The target was an Hpt domain-containing protein from Flavobacteriaceae, or possibly a single domain of that protein. The binding site lay almost entirely on helices and combined hydrophobic side chains with charged and polar ones. The binder was a nanobody, whose residues are numbered here sequentially along the chain rather than by an antibody scheme. All structures and effects on binding were computed, not measured, and may be mistaken.

Target sequence: MDEVPNLDYICKLSAGNVTIKNKLINILKEEFPQDVINYHRKINNNELIEASQNVHKIKHKIMILGLVEDYNLSIKHELSLKENNIFFKEDFEIILKKISDYIIKIQE

Starting nanobody: QVQLQESGGGLVQAGGSLRLSCAASGRTDGKLAGAWFRQTPGKEREFVAAILIFEGTTLYADSVKGRLTISRGNAKNTVSLQMNVLKPDDTAVYYCAALQKVGGEAEQYWGQGTQVTVSS

A model of the two together, with the target as the first chain:
Amino acid sequence: MDEVPNLDYICKLSAGNVTIKNKLINILKEEFPQDVINYHRKINNNELIEASQNVHKIKHKIMILGLVEDYNLSIKHELSLKENNIFFKEDFEIILKKISDYIIKIQE
Amino acid sequence: QVQLQESGGGLVQAGGSLRLSCAASGRTDGKLAGAWFRQTPGKEREFVAAILIFEGTTLYADSVKGRLTISRGNAKNTVSLQMNVLKPDDTAVYYCAALQKVGGEAEQYWGQGTQVTVSS
Repeated sequence: MDEVPNLDYICKLSAGNVTIKNKLINILKEEFPQDVINYHRKINNNELIEASQNVHKIKHKIMILGLVEDYNLSIKHELSLKENNIFFKEDFEIILKKISDYIIKIQE
Repeated sequence: QVQLQESGGGLVQAGGSLRLSCAASGRTDGKLAGAWFRQTPGKEREFVAAILIFEGTTLYADSVKGRLTISRGNAKNTVSLQMNVLKPDDTAVYYCAALQKVGGEAEQYWGQGTQVTVSS
């Protein structure tokens, strides 16, 4: 079943405050693209241990966007990268694109 | 399931400092975010600070920026709030909030509150 990103967790954290919700969304919009760039740089340079650290950071944003199954896959990718294995790389790219496309569409 | 308990409140003179802590009990399988809110009688609960637990990214209300610092807690705490240069306007009940993973969904939990009183 394909999960879709959503703001339900951000809404719960903001406790109904629109200003706080928008600030959290802006943090995602600013940070996530840079996280992806850093991850791709490490992958392209074959720095897989450092790439696993980038995946560690990215997976929390995956969870906050309500993507539970994708979060679990990200854990597997992180662990595989620590063992110099890129088995889940293509699956992880699908997750990154899904979030990137979603973030562009978020209306404040 | 998850219960939060604040500590560190009390009475302090203006210009003073306090450190609040938030202890979590119960099962917790994924800490996502922590926050502090405050409330005075007759007013709505006001956001003070939040932190995304794994990223360390922080967000502050403008009224407290530069004076209050939220940080990740140690082994058994979710978050802490260092409060410096306190003003009488900071007098309120302070509530810890935590967003945690429970059964595949995020749930928001609240503490009981701790009183902070800043005398002039």

The site included the target's Y9, L13, I20, L24, I27, M63 and I64, along with K12, K23, E31, H60 and K61. Each step made one or more replacements in the running best and was compared with it. At first this was the starting nanobody, which could not be placed reliably on the target.

The first step made the replacement L99F in CDR3, and the predicted effect was negative. Phenylalanine is larger and more rigid than leucine, but neither version settled into a dependable position, so no contact could explain the difference.

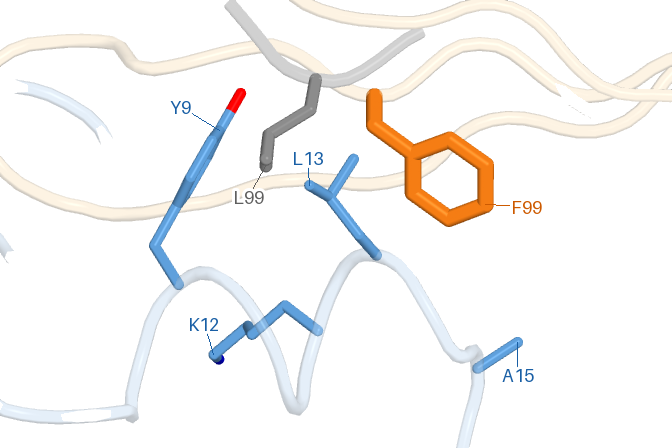
L99F near the target's Y9, K12, L13 and A15, with the old side chain in gray, the new one in orange and target residues in blue. In every panel, a dashed line is a polar contact in that particular model; some don't hold up in repeat predictions, and the text doesn't count them.

With A33I in CDR1, the nanobody was predicted to bind worse. A methyl group became a hydrophobic side chain that branches close to the backbone. The binding geometry remained uncertain and offered no reason for the loss.

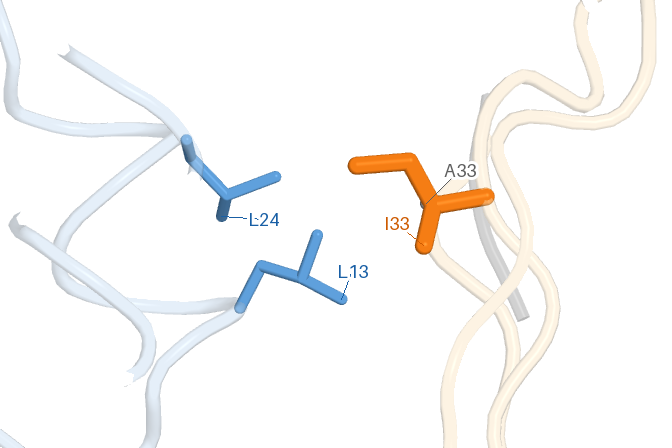
A33I with the target's L13 and L24.

L59E, in CDR2, weakened the modelled interaction. It exchanged a hydrophobic side chain for a negatively charged one, which is costly to remove from water. Without a trustworthy complex, however, there was no telling whether that cost applied here.

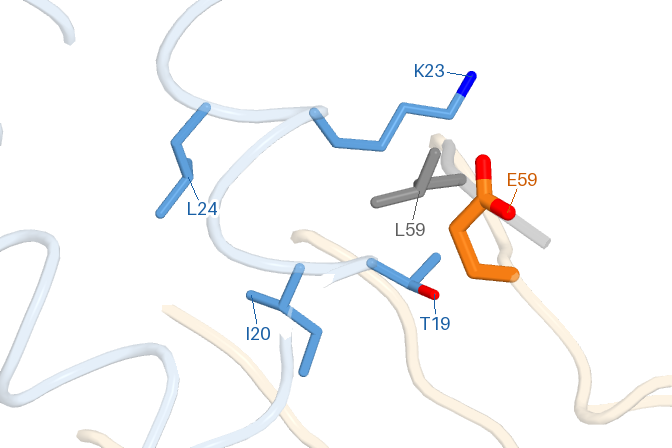
L59E with the target's T19, I20, K23 and L24.

The next step tried A33R, and its predicted effect was negative. The long, positively charged arginine left the nanobody's placement unresolved, so there were no contacts to interpret.

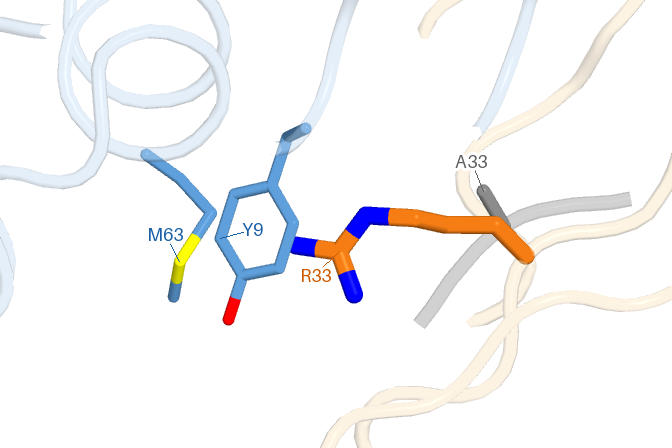
A33R with the target's Y9 and M63, the old binder superimposed on the new pose.

L52W, in CDR2, left predicted binding essentially unchanged. Tryptophan offered a much broader surface than leucine but produced no well-defined complex. The starting sequence remained the running best.

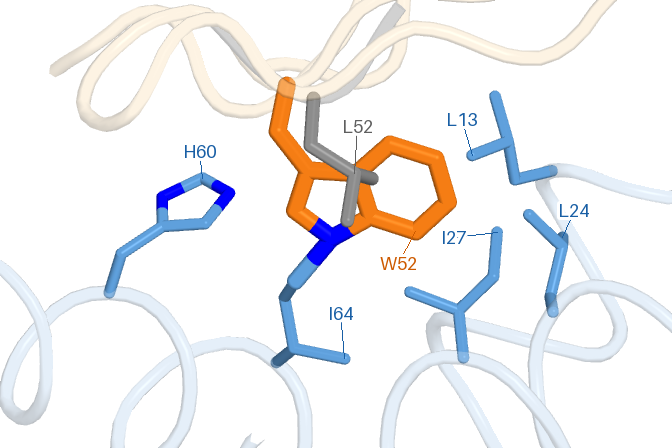
L52W with the target's L13, L24, I27, H60 and I64.

After E55S, also in CDR2, the nanobody was predicted to bind far better. For the first time it took up a credible position, with S55 just grazing the target's E31 and K61. So light a contact seemed unlikely to account for the gain. More plausibly, the glutamate had brought unwanted bulk and negative charge close to the target's E31, and the small, neutral serine relieved both. This design became the running best.

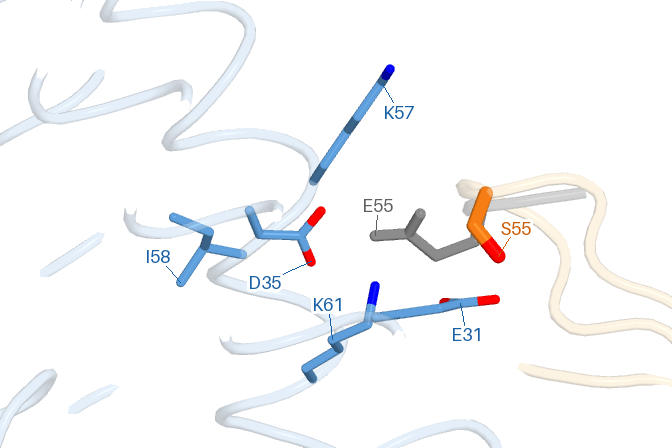
E55S with the target's E31, D35, K57, I58 and K61.

A106I, in CDR3, made the modelled interaction weaker. The alanine had rested against the target's Y9 and formed a backbone hydrogen bond with it. Isoleucine still touched Y9, but the backbone bond went to the target's K12 and the whole nanobody shifted.

In the new position, the binder's L32 reached Y9 and its A50 reached L13. However, its T57 lost the target's I27 and E31, its W110 left A15, and its K65 came near the like-charged K23. The larger side chain had apparently been accommodated at the expense of contacts elsewhere, and alanine was kept.

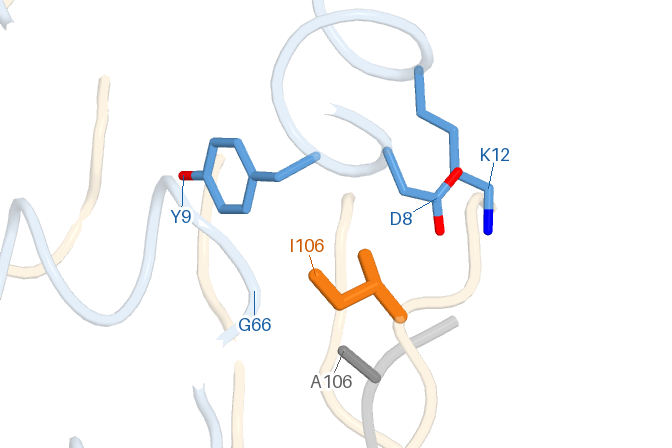
A106I with the target's D8, Y9, K12 and G66, the old binder superimposed on the new pose.

F54R in CDR2 and Q108V in CDR3 were made together, with a strongly negative predicted effect. The binder's F54 had lain against the target's H56 and H60, while Q108 had touched K12 and hydrogen-bonded to its backbone. Afterwards the nanobody could no longer be placed reliably. Valine has no side-chain group able to make that bond, and arginine introduced a charge in place of an aromatic ring, so either could have been responsible.

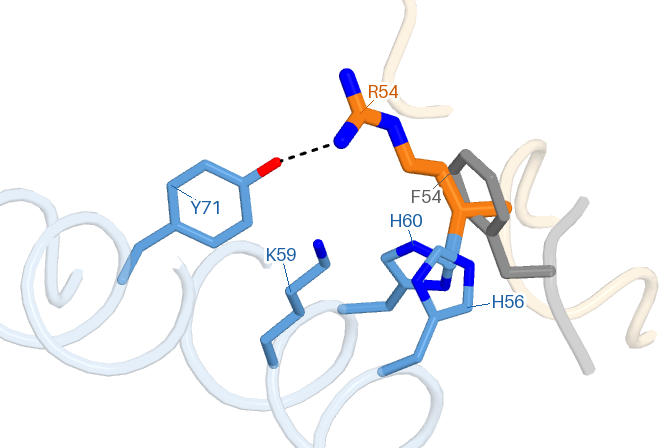
F54R, from the step that also made Q108V, with the target's H56, K59, H60 and Y71.

The pair F54A and S55G made no appreciable difference to predicted binding. Alanine at 54 kept contact with the target's H60 but not H56, and glycine at 55 lost the serine's faint contacts with E31 and K61. Unless the two effects cancelled, neither the aromatic ring nor the hydroxyl was essential. The running best stayed as it was.

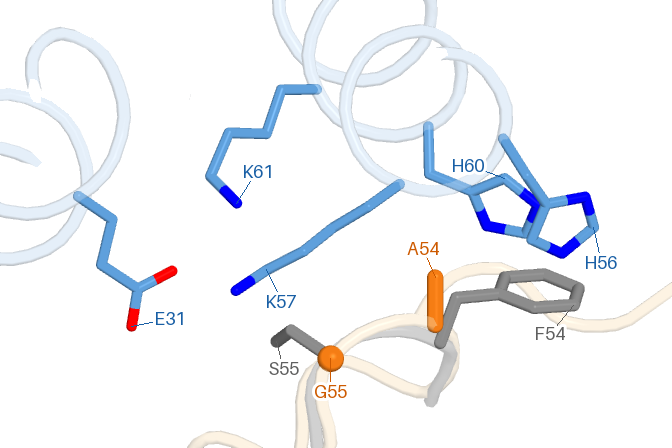
F54A and S55G with the target's E31, H56, K57, H60 and K61.

A design carrying A106M and Q108S was predicted to bind much worse. The original residues had held CDR3 against the target's Y9 and K12, and the variant had no dependable binding position. Methionine may have crowded Y9, or serine may have been too short to reach the K12 backbone. The step did not separate these possibilities.

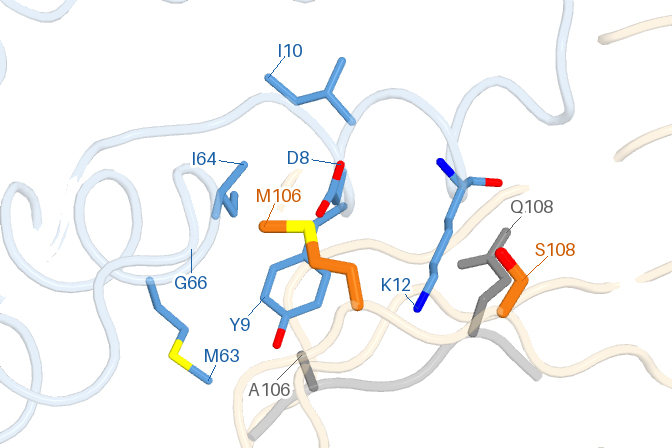
A106M and Q108S with the target's D8, Y9, I10, K12, M63, I64 and G66, the variant superimposed on the earlier design's pose.

The predicted effect of S55N was negative. Unlike serine, asparagine made no consistent contact with the target. The binder's F47 gained contact with the target's N17, but its T57 lost I27 and the hydrogen bond to E31, and its L59 lost K23. Since asparagine is neutral, charge could not be the whole story at position 55. The results with glutamate, serine, glycine and asparagine together suggested a preference for a very small residue.

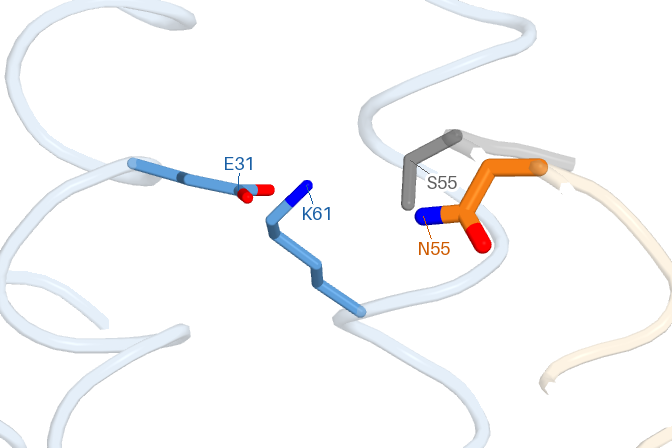
S55N with the target's E31 and K61.

T57S, in CDR2, strengthened the modelled interaction. Threonine had touched the target's I27 and E31 and hydrogen-bonded to E31. Serine kept the bond but gave up the other contacts, while the binder's L32 gained contact with the target's I64. The hydroxyl thus appeared to be the useful part, and removing the methyl group may have let the nanobody sit more comfortably. S57 joined S55 in the running best.

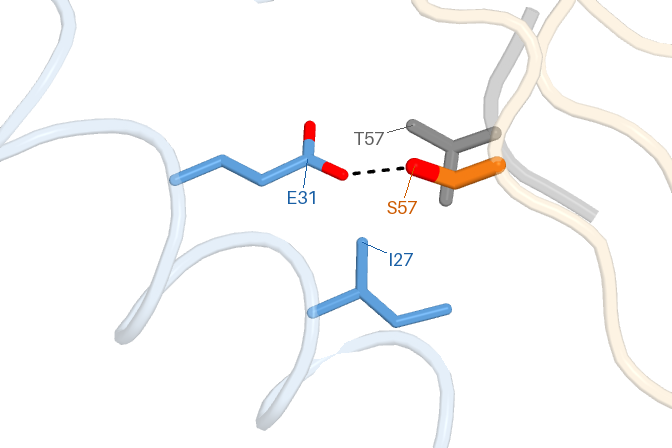
T57S with the target's I27 and E31.

With K101I and A106L, both in CDR3, predicted binding stayed about level. Position 101 traded a hydrogen bond to the target's Y71 for nonpolar contact with M63 and Y71. Leucine at 106 preserved the alanine's interactions with Y9 and added M63.

Elsewhere, the binder's L99 reached I64 and its L59 moved from I20 to I27, but Q108 lost both its contact and its hydrogen bond with the target's K12. The added hydrophobic contact seemed to be offset by these losses, and neither replacement was retained.

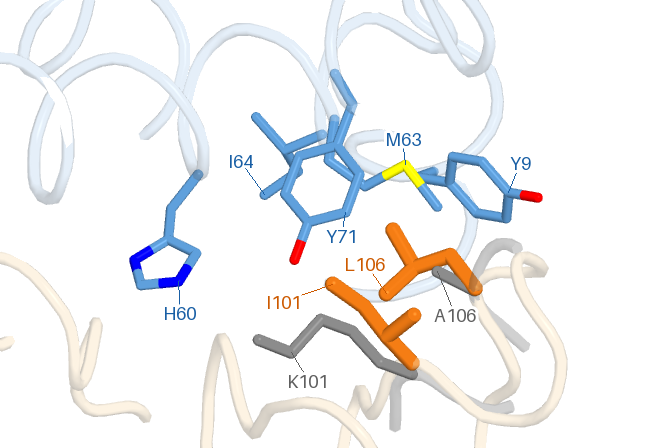
K101I and A106L with the target's Y9, H60, M63, I64 and Y71.

Combining A33M with F54S gave a design predicted to bind better. Alanine at 33 had touched only the target's L13, whereas methionine extended to I64 as well. Serine at 54 maintained the phenylalanine's contact with H60. The binder's A35 also gained L13, A106 gained M63, and Q108 added a hydrogen bond to the L13 backbone.

A flexible, unbranched hydrophobic chain was a plausible fit between L13 and I64, although the gain could not be assigned to either replacement alone. The earlier isoleucine and arginine at 33 had been tried in a nanobody with no settled position, so they were not a direct comparison. Both A33M and F54S entered the running best.

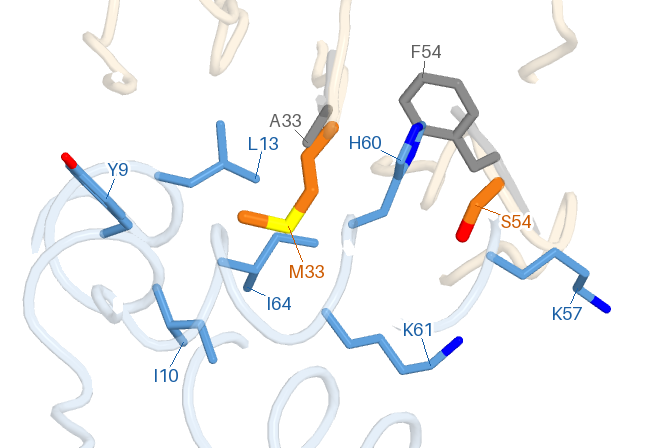
A33M and F54S with the target's Y9, I10, L13, K57, H60, K61 and I64.

When A106L was made on its own, the modelled interaction grew weaker. Alanine now reached both Y9 and M63 of the target, so leucine found no new partner. The binder's M33 gained L24 and K101 gained Y71, but E105 lost V68, and Q108 lost its contact and backbone hydrogen bond with L13. As with the other enlargements at 106, the extra bulk seemed to disturb interactions beyond the residue itself.

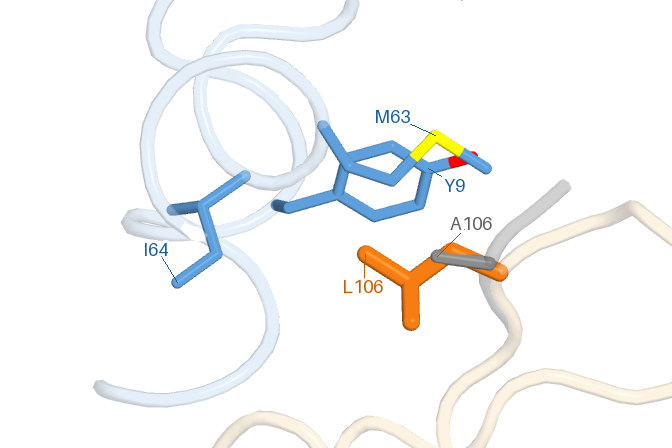
A106L with the target's Y9, M63 and I64.

L99Y had a large negative predicted effect. Leucine had rested against the target's Y9, but with tyrosine the complex lost its defined arrangement. Phenylalanine had also been unfavorable here in the starting nanobody, which suggested that the aromatic ring, rather than just the hydroxyl, fitted poorly.

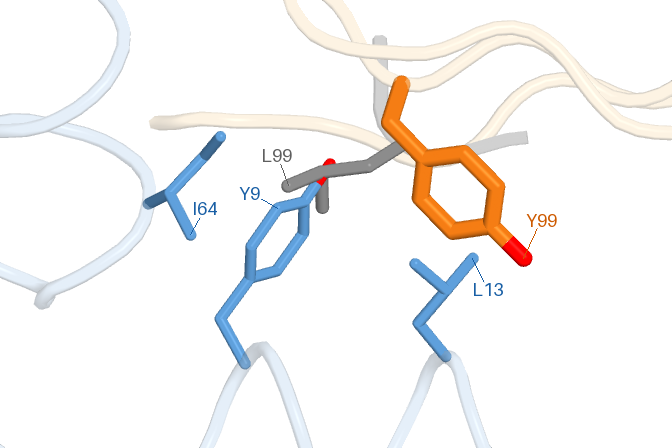
L99Y with the target's Y9, L13 and I64.

With A98L, at the base of CDR3, the nanobody was predicted to bind worse. Alanine had only brushed the target's L13, and leucine, despite its size, made no lasting contact with the target. The binder's K101 gained Y71 while E105 lost V68. The added bulk may have nudged the loop, but these small changes did not clearly explain the result.

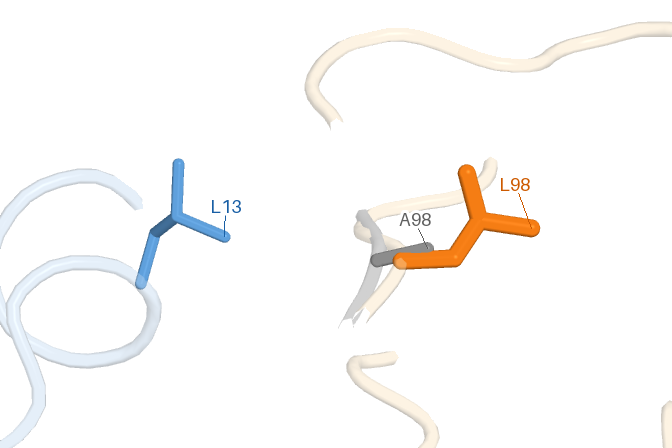
A98L with the target's L13.

S57D made the modelled interaction far weaker. Serine had hydrogen-bonded to the target's E31, and with aspartate no reliable complex remained. Threonine and serine can each donate a hydrogen bond to a carboxylate, whereas a charged aspartate cannot and would be expected to repel it. S57 was kept.

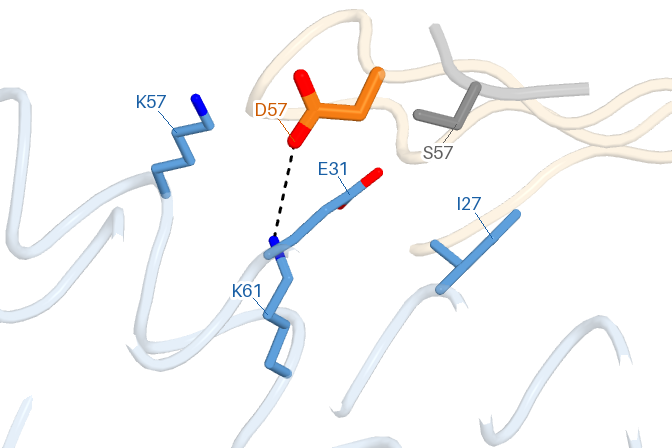
S57D with the target's I27, E31, K57 and K61.

The best design overall carried A33M, F54S, S55 from E55S, and S57 from T57S. It was predicted to bind far better than the starting nanobody, although its modelled interface was only moderately certain.

Final nanobody: QVQLQESGGGLVQAGGSLRLSCAASGRTDGKLMGAWFRQTPGKEREFVAAILISSGSTLYADSVKGRLTISRGNAKNTVSLQMNVLKPDDTAVYYCAALQKVGGEAEQYWGQGTQVTVSS

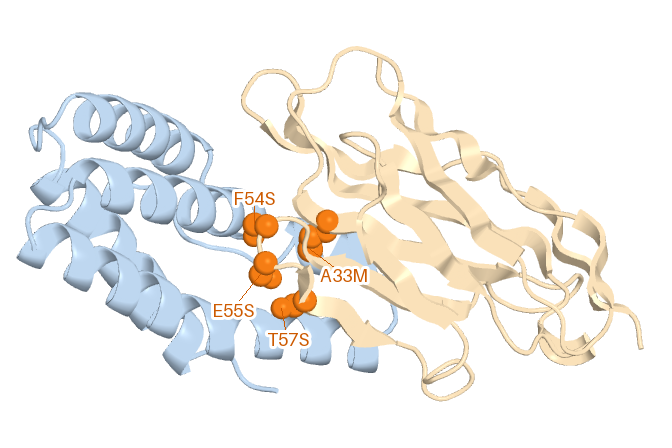
The whole final complex, with the target in pale blue, the binder in pale orange and the side chains that differ from the start as orange spheres.

The predictions favored a binder that covered the target's hydrophobic surface with mostly aliphatic side chains. The binder's L32 met H60, M63 and I64, its M33 bridged L13 and I64, and its A35 touched L13. Its L52 lay against I27, and its L59 against I20, K23 and L24. Aromatic framework residues extended the interface, with F37 and W110 on A15 and F47 on I20.

Near the target's E31, the predictions favored small, neutral hydrogen-bond donors: the binder's S55 and S57 both bonded to it in the final model. A small residue at 54 was enough to touch the target's H60, which also formed a hydrogen bond with the binder's K101. In CDR3, the favored arrangement kept alanine at 98 and 106, leucine at 99 against the target's Y9, and glutamine at 108 bonded to the backbone of K12 and L13, though that glutamine was never replaced alone.

The features to avoid, by these predictions, were acidic side chains at binder positions 55 and 57, even a moderately larger residue at 55, aromatic rings at 99, and extra bulk at 98 or 106.